Mutations in a minibinder against a PglD N-terminal domain-containing protein

The target is a PglD N-terminal domain-containing protein from Bacteroidota, possibly a single domain of it. The site consists mostly of loops, together with a short helical stretch. Every structure and binding effect described here is computed rather than measured.

Target sequence: MNRLAIYGAGGMGRETACVVSRINKKAPDTWHLVGFFDDGIPAGTATAFGPVLGGIDQINAERSPLAVAIAIGNPQIISRIVQEITNPNISFPNIIDPTTDFMHPESLKMGHGNILCPGCRISCNVEIGHFNILNGDVSLRHDVTLGSCNSLMPGVKVSGGTTLGNRNFFGLASSATQYLTIANDVRVGAGAIVMQNITSAGLYTGIPAQKKK

Starting minibinder, 94 residues: MGEWRPPKAQTPSDALWFVIFHRKLENRAIFARLPDEDKLEFVRRYREFIDDVRRIHDEAGPDDDDADLIERLLRNTDALIEAMERFAEEAARR

The binder meets the site with its N-terminal loop and helices 1 and 3. Each design is made from, and compared with, the best one so far, called the parent sequence.

L69F is predicted to be neutral for binding. Leu69, in binder helix 3, only grazes target Gln83 and Arg167, and phenylalanine likewise skims target Ser79 and Gln83. The larger side chain apparently finds little extra surface to bury, and leucine stays.

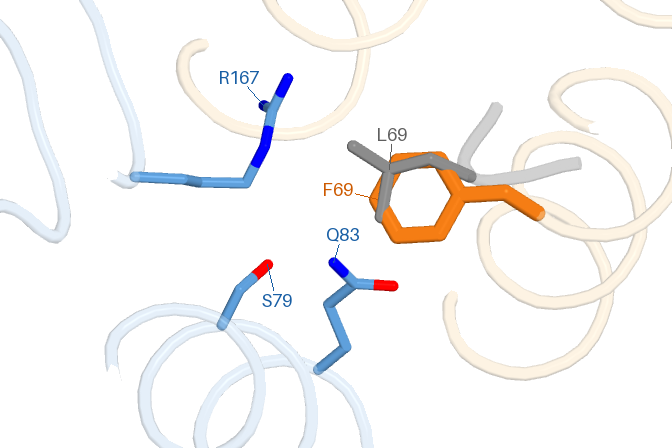
L69F beside target Ser79, Gln83 and Arg167, with the old side chain in gray, the new one in orange and target residues in blue. In every panel, a dashed line is a polar contact in that particular model; only those that persist from model to model count as bonds in the text.

When K24L is introduced, predicted binding declines. Lys24, in binder helix 1, donates a hydrogen bond to the backbone of target Gln83, which leucine cannot do. The variant has no reliably modelled pose, so that explanation is tentative, and the parent sequence stands.

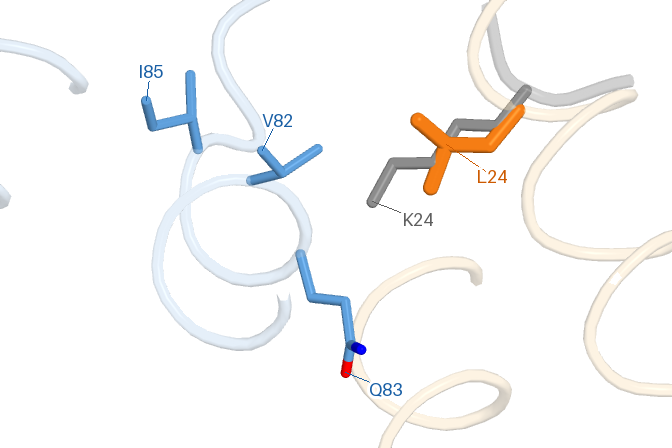
K24L with target Val82, Gln83 and Ile85.

Per the model, F87Q probably enhances recognition of the target. Phe87, in binder helix 3, hardly reaches target Asn89, whereas glutamine hydrogen-bonds to it and rests against target Pro88. An amide seems a better partner for this polar loop position than an aromatic ring. This design becomes the parent sequence.

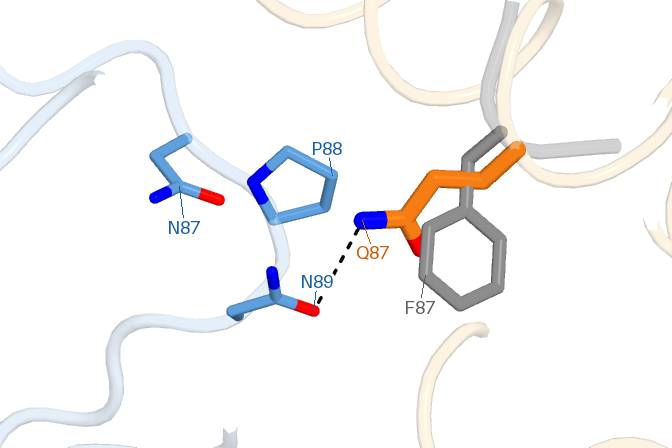
F87Q with target Asn87, Pro88 and Asn89.

W4Y has essentially no computed effect. Trp4, in the binder's N-terminal loop, lies across target Lys109 to Gly111 and Glu127 to His130 and hydrogen-bonds to the Ile128 backbone. The smaller tyrosine covers only Ile128 and Gly129, but binder Phe21 and Lys24 gain contacts with target Gln83, which may compensate. Tryptophan is retained.

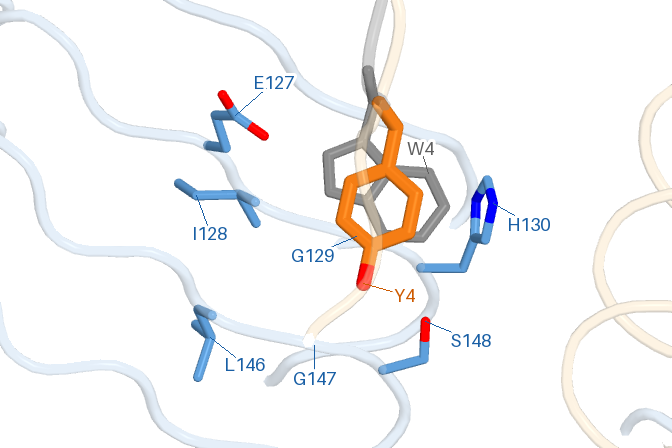
W4Y with target Glu127 to His130 and Leu146 to Ser148.

For K24L, now in the Gln87 background, the prediction is probably no real difference in affinity. Here binder Lys24 only brushes target Val82 and Gln83, and leucine makes no lasting contact. The cost of replacing lysine may therefore depend on whether it forms its hydrogen bond in the parent sequence. The mutation is not kept.

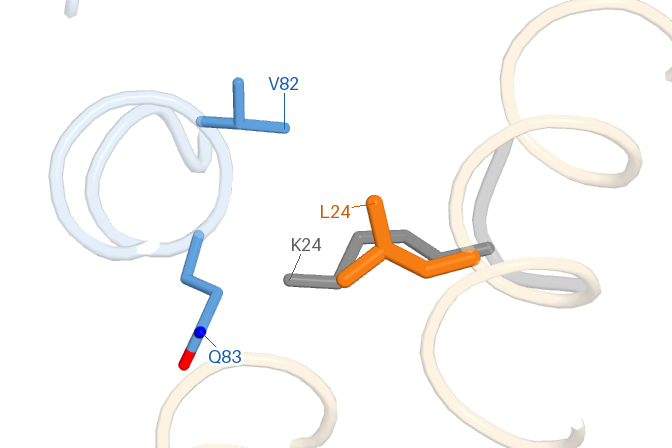
K24L with target Val82 and Gln83.

Compared with the parent sequence, R72K produces equivalent predicted binding. Arg72, in binder helix 3, is at the margin of target Gln83, and lysine keeps the charge without any persistent contact. Little seems to be at stake, and arginine stays.

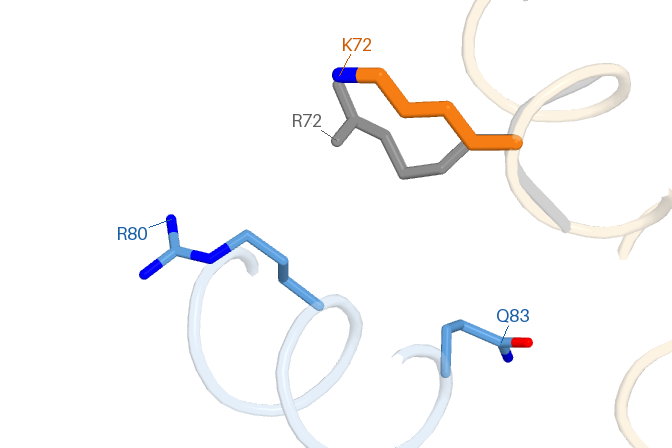
R72K with target Arg80 and Gln83.

A83F is predicted to be strongly detrimental to binding. Ala83, in binder helix 3, sets its methyl group against target Pro88, and the variant cannot be placed with confidence. There is probably no room for an aromatic ring where helix and loop approach so closely. Alanine is retained.

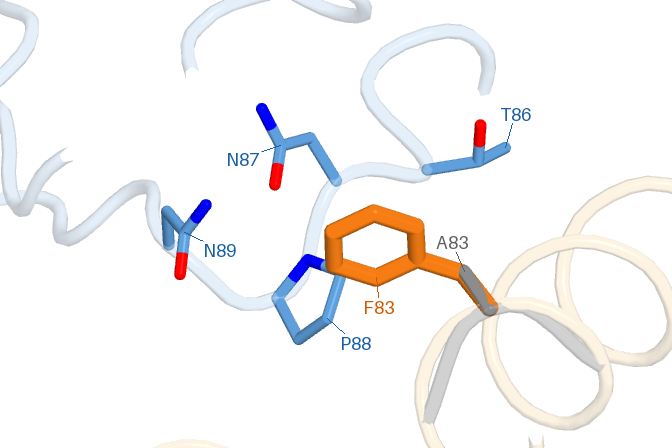
A83F laid onto the pose of the parent sequence, with target Thr86 to Asn89.

When R5A and Q87F are introduced together, predicted binding declines sharply. In the binder's loop, Arg5 lies near the like charge of target Lys109, while alanine just grazes target Glu127. Binder Phe87 gives up the hydrogen bond to target Asn89 and most of the packing on Pro88. The earlier F87Q result makes this reversal a likely contributor, although the share of R5A is unknown. Neither is kept.

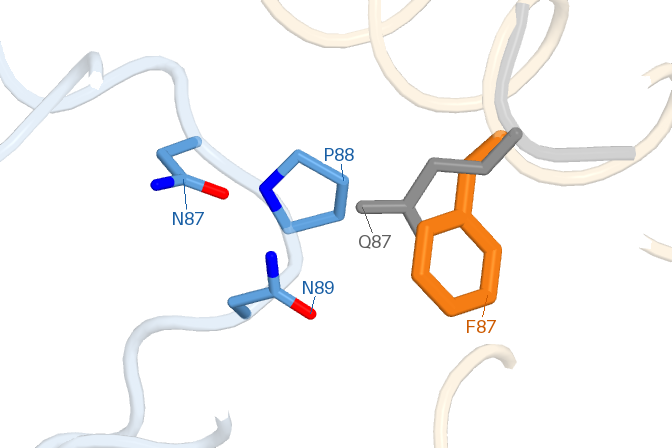
Q87F with target Asn87, Pro88 and Asn89.

Per the model, E3D with R28K probably impairs recognition severely, and no dependable pose emerges. Glu3, in the binder's loop, has only a glancing contact with target Lys109. Arg28, in binder helix 1, hydrogen-bonds to the backbone of target Ile85, Asn87 and Ile90 and lies against Phe92. Lysine preserves the charge but lacks the broad guanidinium group that bridges these carbonyls. That is a plausible cause, although the mutations are not separated, and both are discarded.

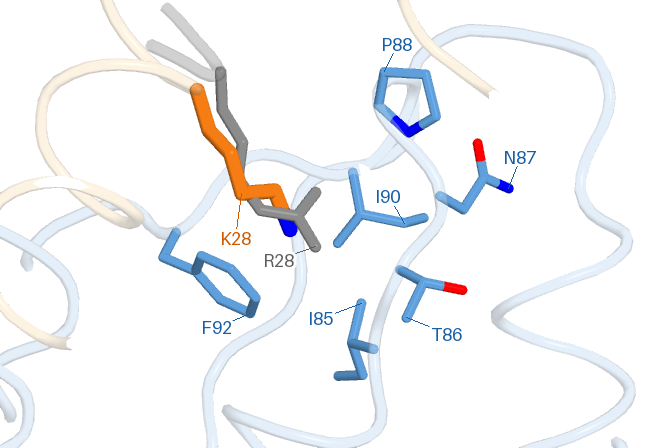
R28K with target Ile85 to Pro88, Ile90 and Phe92.

R5K with R28Y is computed to be highly unfavorable, again with an uncertain pose. Lysine at binder position 5 keeps the positive charge that lay near target Lys109, and tyrosine could hardly reproduce the backbone hydrogen bonds of binder Arg28. Loss of that arginine is common to this design and the previous one, which suggests its importance without isolating it. The parent sequence is unchanged.

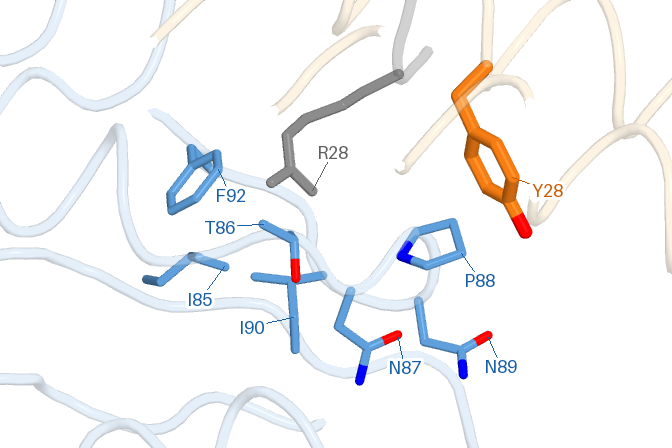
R28Y with target Ile85 to Ile90 and Phe92.

The expectation for A79Q is probably no real change in affinity. Both side chains, in binder helix 3, pack against target Thr86, so this position appears to have room to spare. Binder Asn76 gains a hydrogen bond to the backbone of target Gln83 without evident benefit, and alanine stays.

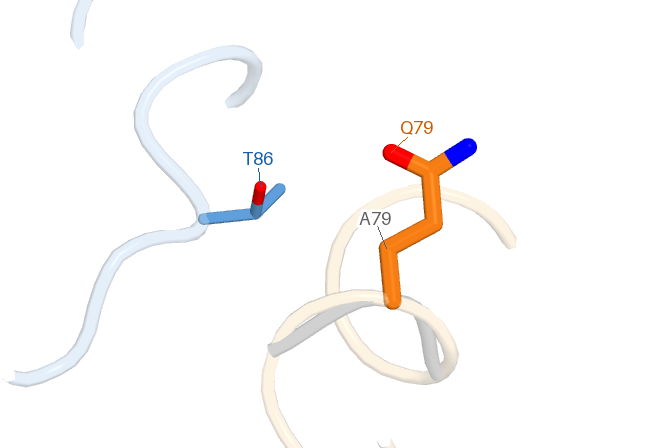
A79Q with target Thr86.

G2Q gives modelled binding equivalent to that of the parent sequence. This binder loop position keeps its main-chain hydrogen bond with target Leu108, while glutamine adds a bond to the backbone of target Glu106 and leans on Lys109. The cost of ordering a flexible terminus may offset these additions. Glycine is retained.

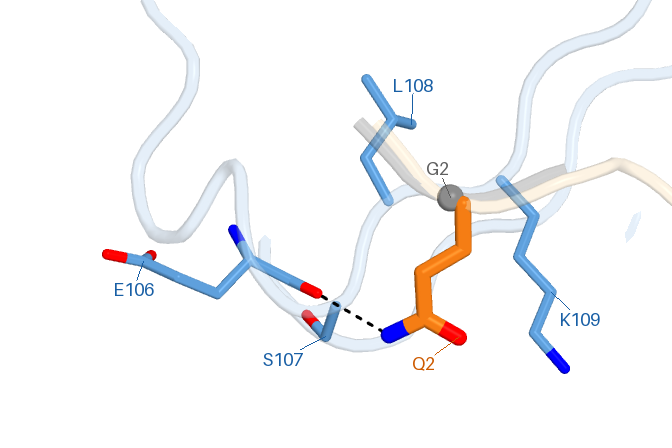
G2Q with target Glu106 to Lys109.

W4Y with N76Q is predicted to be detrimental to binding. Binder Tyr4 covers only target Ile128 to His130 and lacks the hydrogen bond made by tryptophan, while Gln76 in binder helix 3 rests on target Gln83 as asparagine did. A new salt bridge from binder Asp14 to target Arg167 and a hydrogen bond from binder Lys24 to target Gln83 do not rescue the design. Since W4Y alone is neutral, N76Q or the combination is implicated, but the contacts do not show why. Neither is kept.

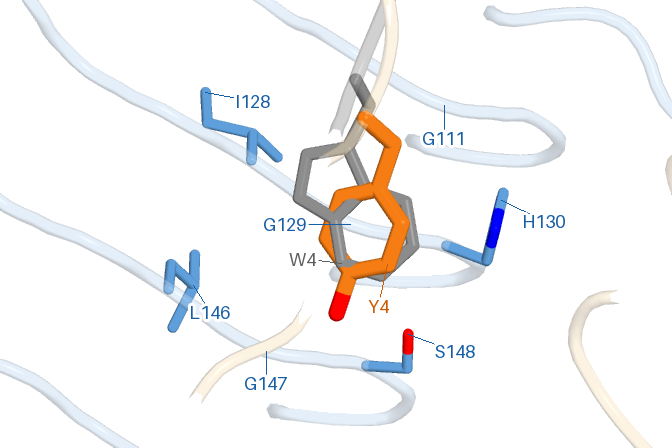
W4Y with target Gly111, Ile128 to His130 and Leu146 to Ser148.

When A83L is introduced, predicted binding falls steeply, and the complex is no longer confidently modelled. Like phenylalanine, leucine is hydrophobic but much larger than binder Ala83, which again points to crowding against target Pro88. Alanine stays.

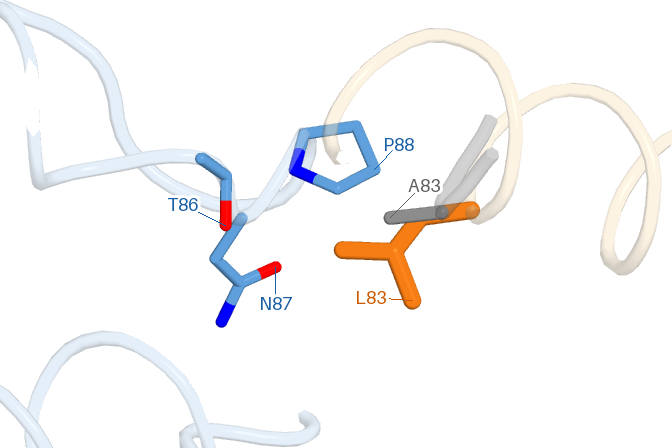
A83L with target Thr86, Asn87 and Pro88.

Per the model, L25V with F31W probably enhances recognition. Both lie in binder helix 1. Valine keeps the contacts of leucine with target His130 and Phe131 and trades Phe92 for His112, while tryptophan offers target Pro88 a broader ring than phenylalanine did. Binder Phe21 gains packing on target Ser148, although the N-terminal loop loses some contacts. The helix may sit more snugly, but neither mutation can be credited alone. Both pass into the parent sequence.

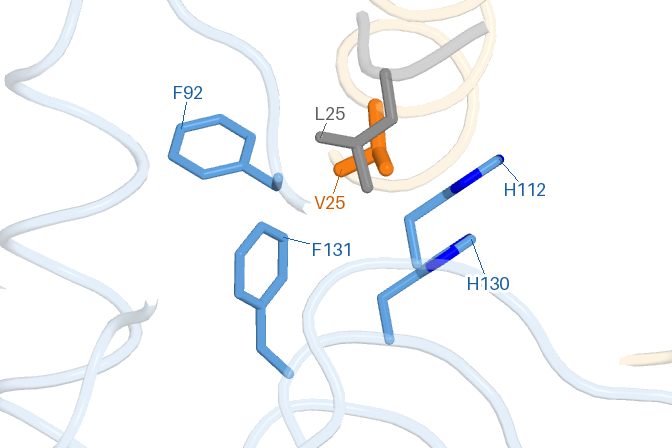
L25V with target Phe92, His112, His130 and Phe131.

F18N is computed to be favorable. Phe18, in binder helix 1, scarcely meets target Asn166, whereas asparagine hydrogen-bonds to it. Binder Trp4 also gains packing on target Ile128 and His130 and a hydrogen bond to the Leu146 backbone. As with F87Q, an amide seems to suit a target asparagine better than a loosely placed ring does. The mutation is carried forward.

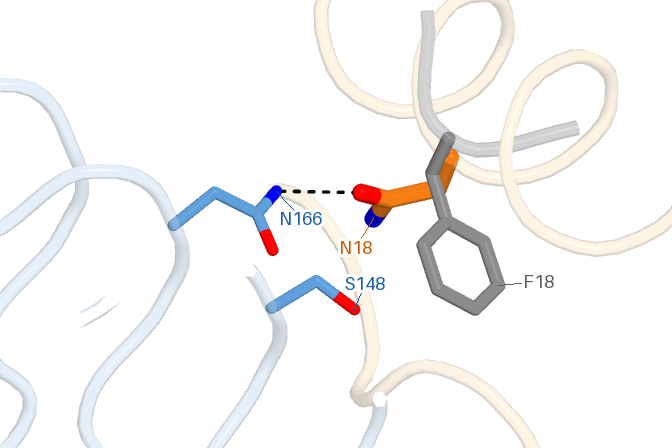
F18N with target Ser148 and Asn166.

The best design overall carries F18N, L25V, F31W and F87Q. It ranks far above the start in predicted binding, and its interface is modelled with confidence.

Final sequence: MGEWRPPKAQTPSDALWNVIFHRKVENRAIWARLPDEDKLEFVRRYREFIDDVRRIHDEAGPDDDDADLIERLLRNTDALIEAMERQAEEAARR

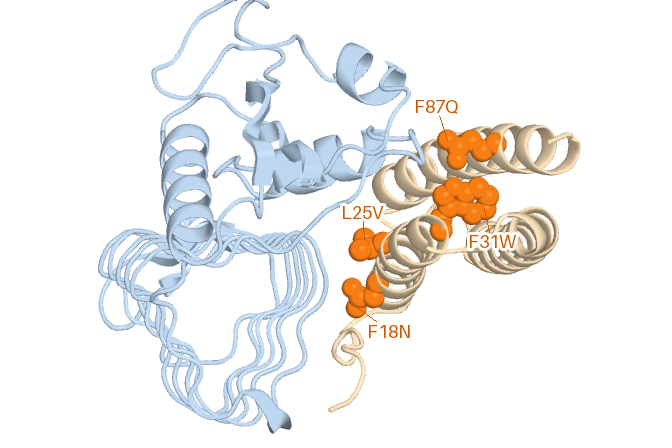
The final complex, with the target in pale blue, the binder in pale orange and side chains that differ from the start as orange spheres.

The predictions favor a binder that closely surrounds the target loop containing Pro88. Binder Arg28 hydrogen-bonds to the backbone of this loop, while Trp31, Leu80, Ala83 and Met84 pack around the proline. Amides are preferred to phenylalanine at binder positions 87 and 18, opposite target Asn89 and Asn166. Hydrophobic Phe21 and Val25 of the binder cover the surface around target Phe131, with Val25 and Trp31 supported only as a pair. An aromatic residue at binder position 4 lies along target Ile128 and Gly129.

The predictions argue against bulky side chains at binder position 83 and, from paired mutations only, against replacing Arg28 or combining Tyr4 with Gln76. Lysine is the safer choice at position 24, whereas the substitutions examined at positions 2, 69, 72 and 79 make little predicted difference.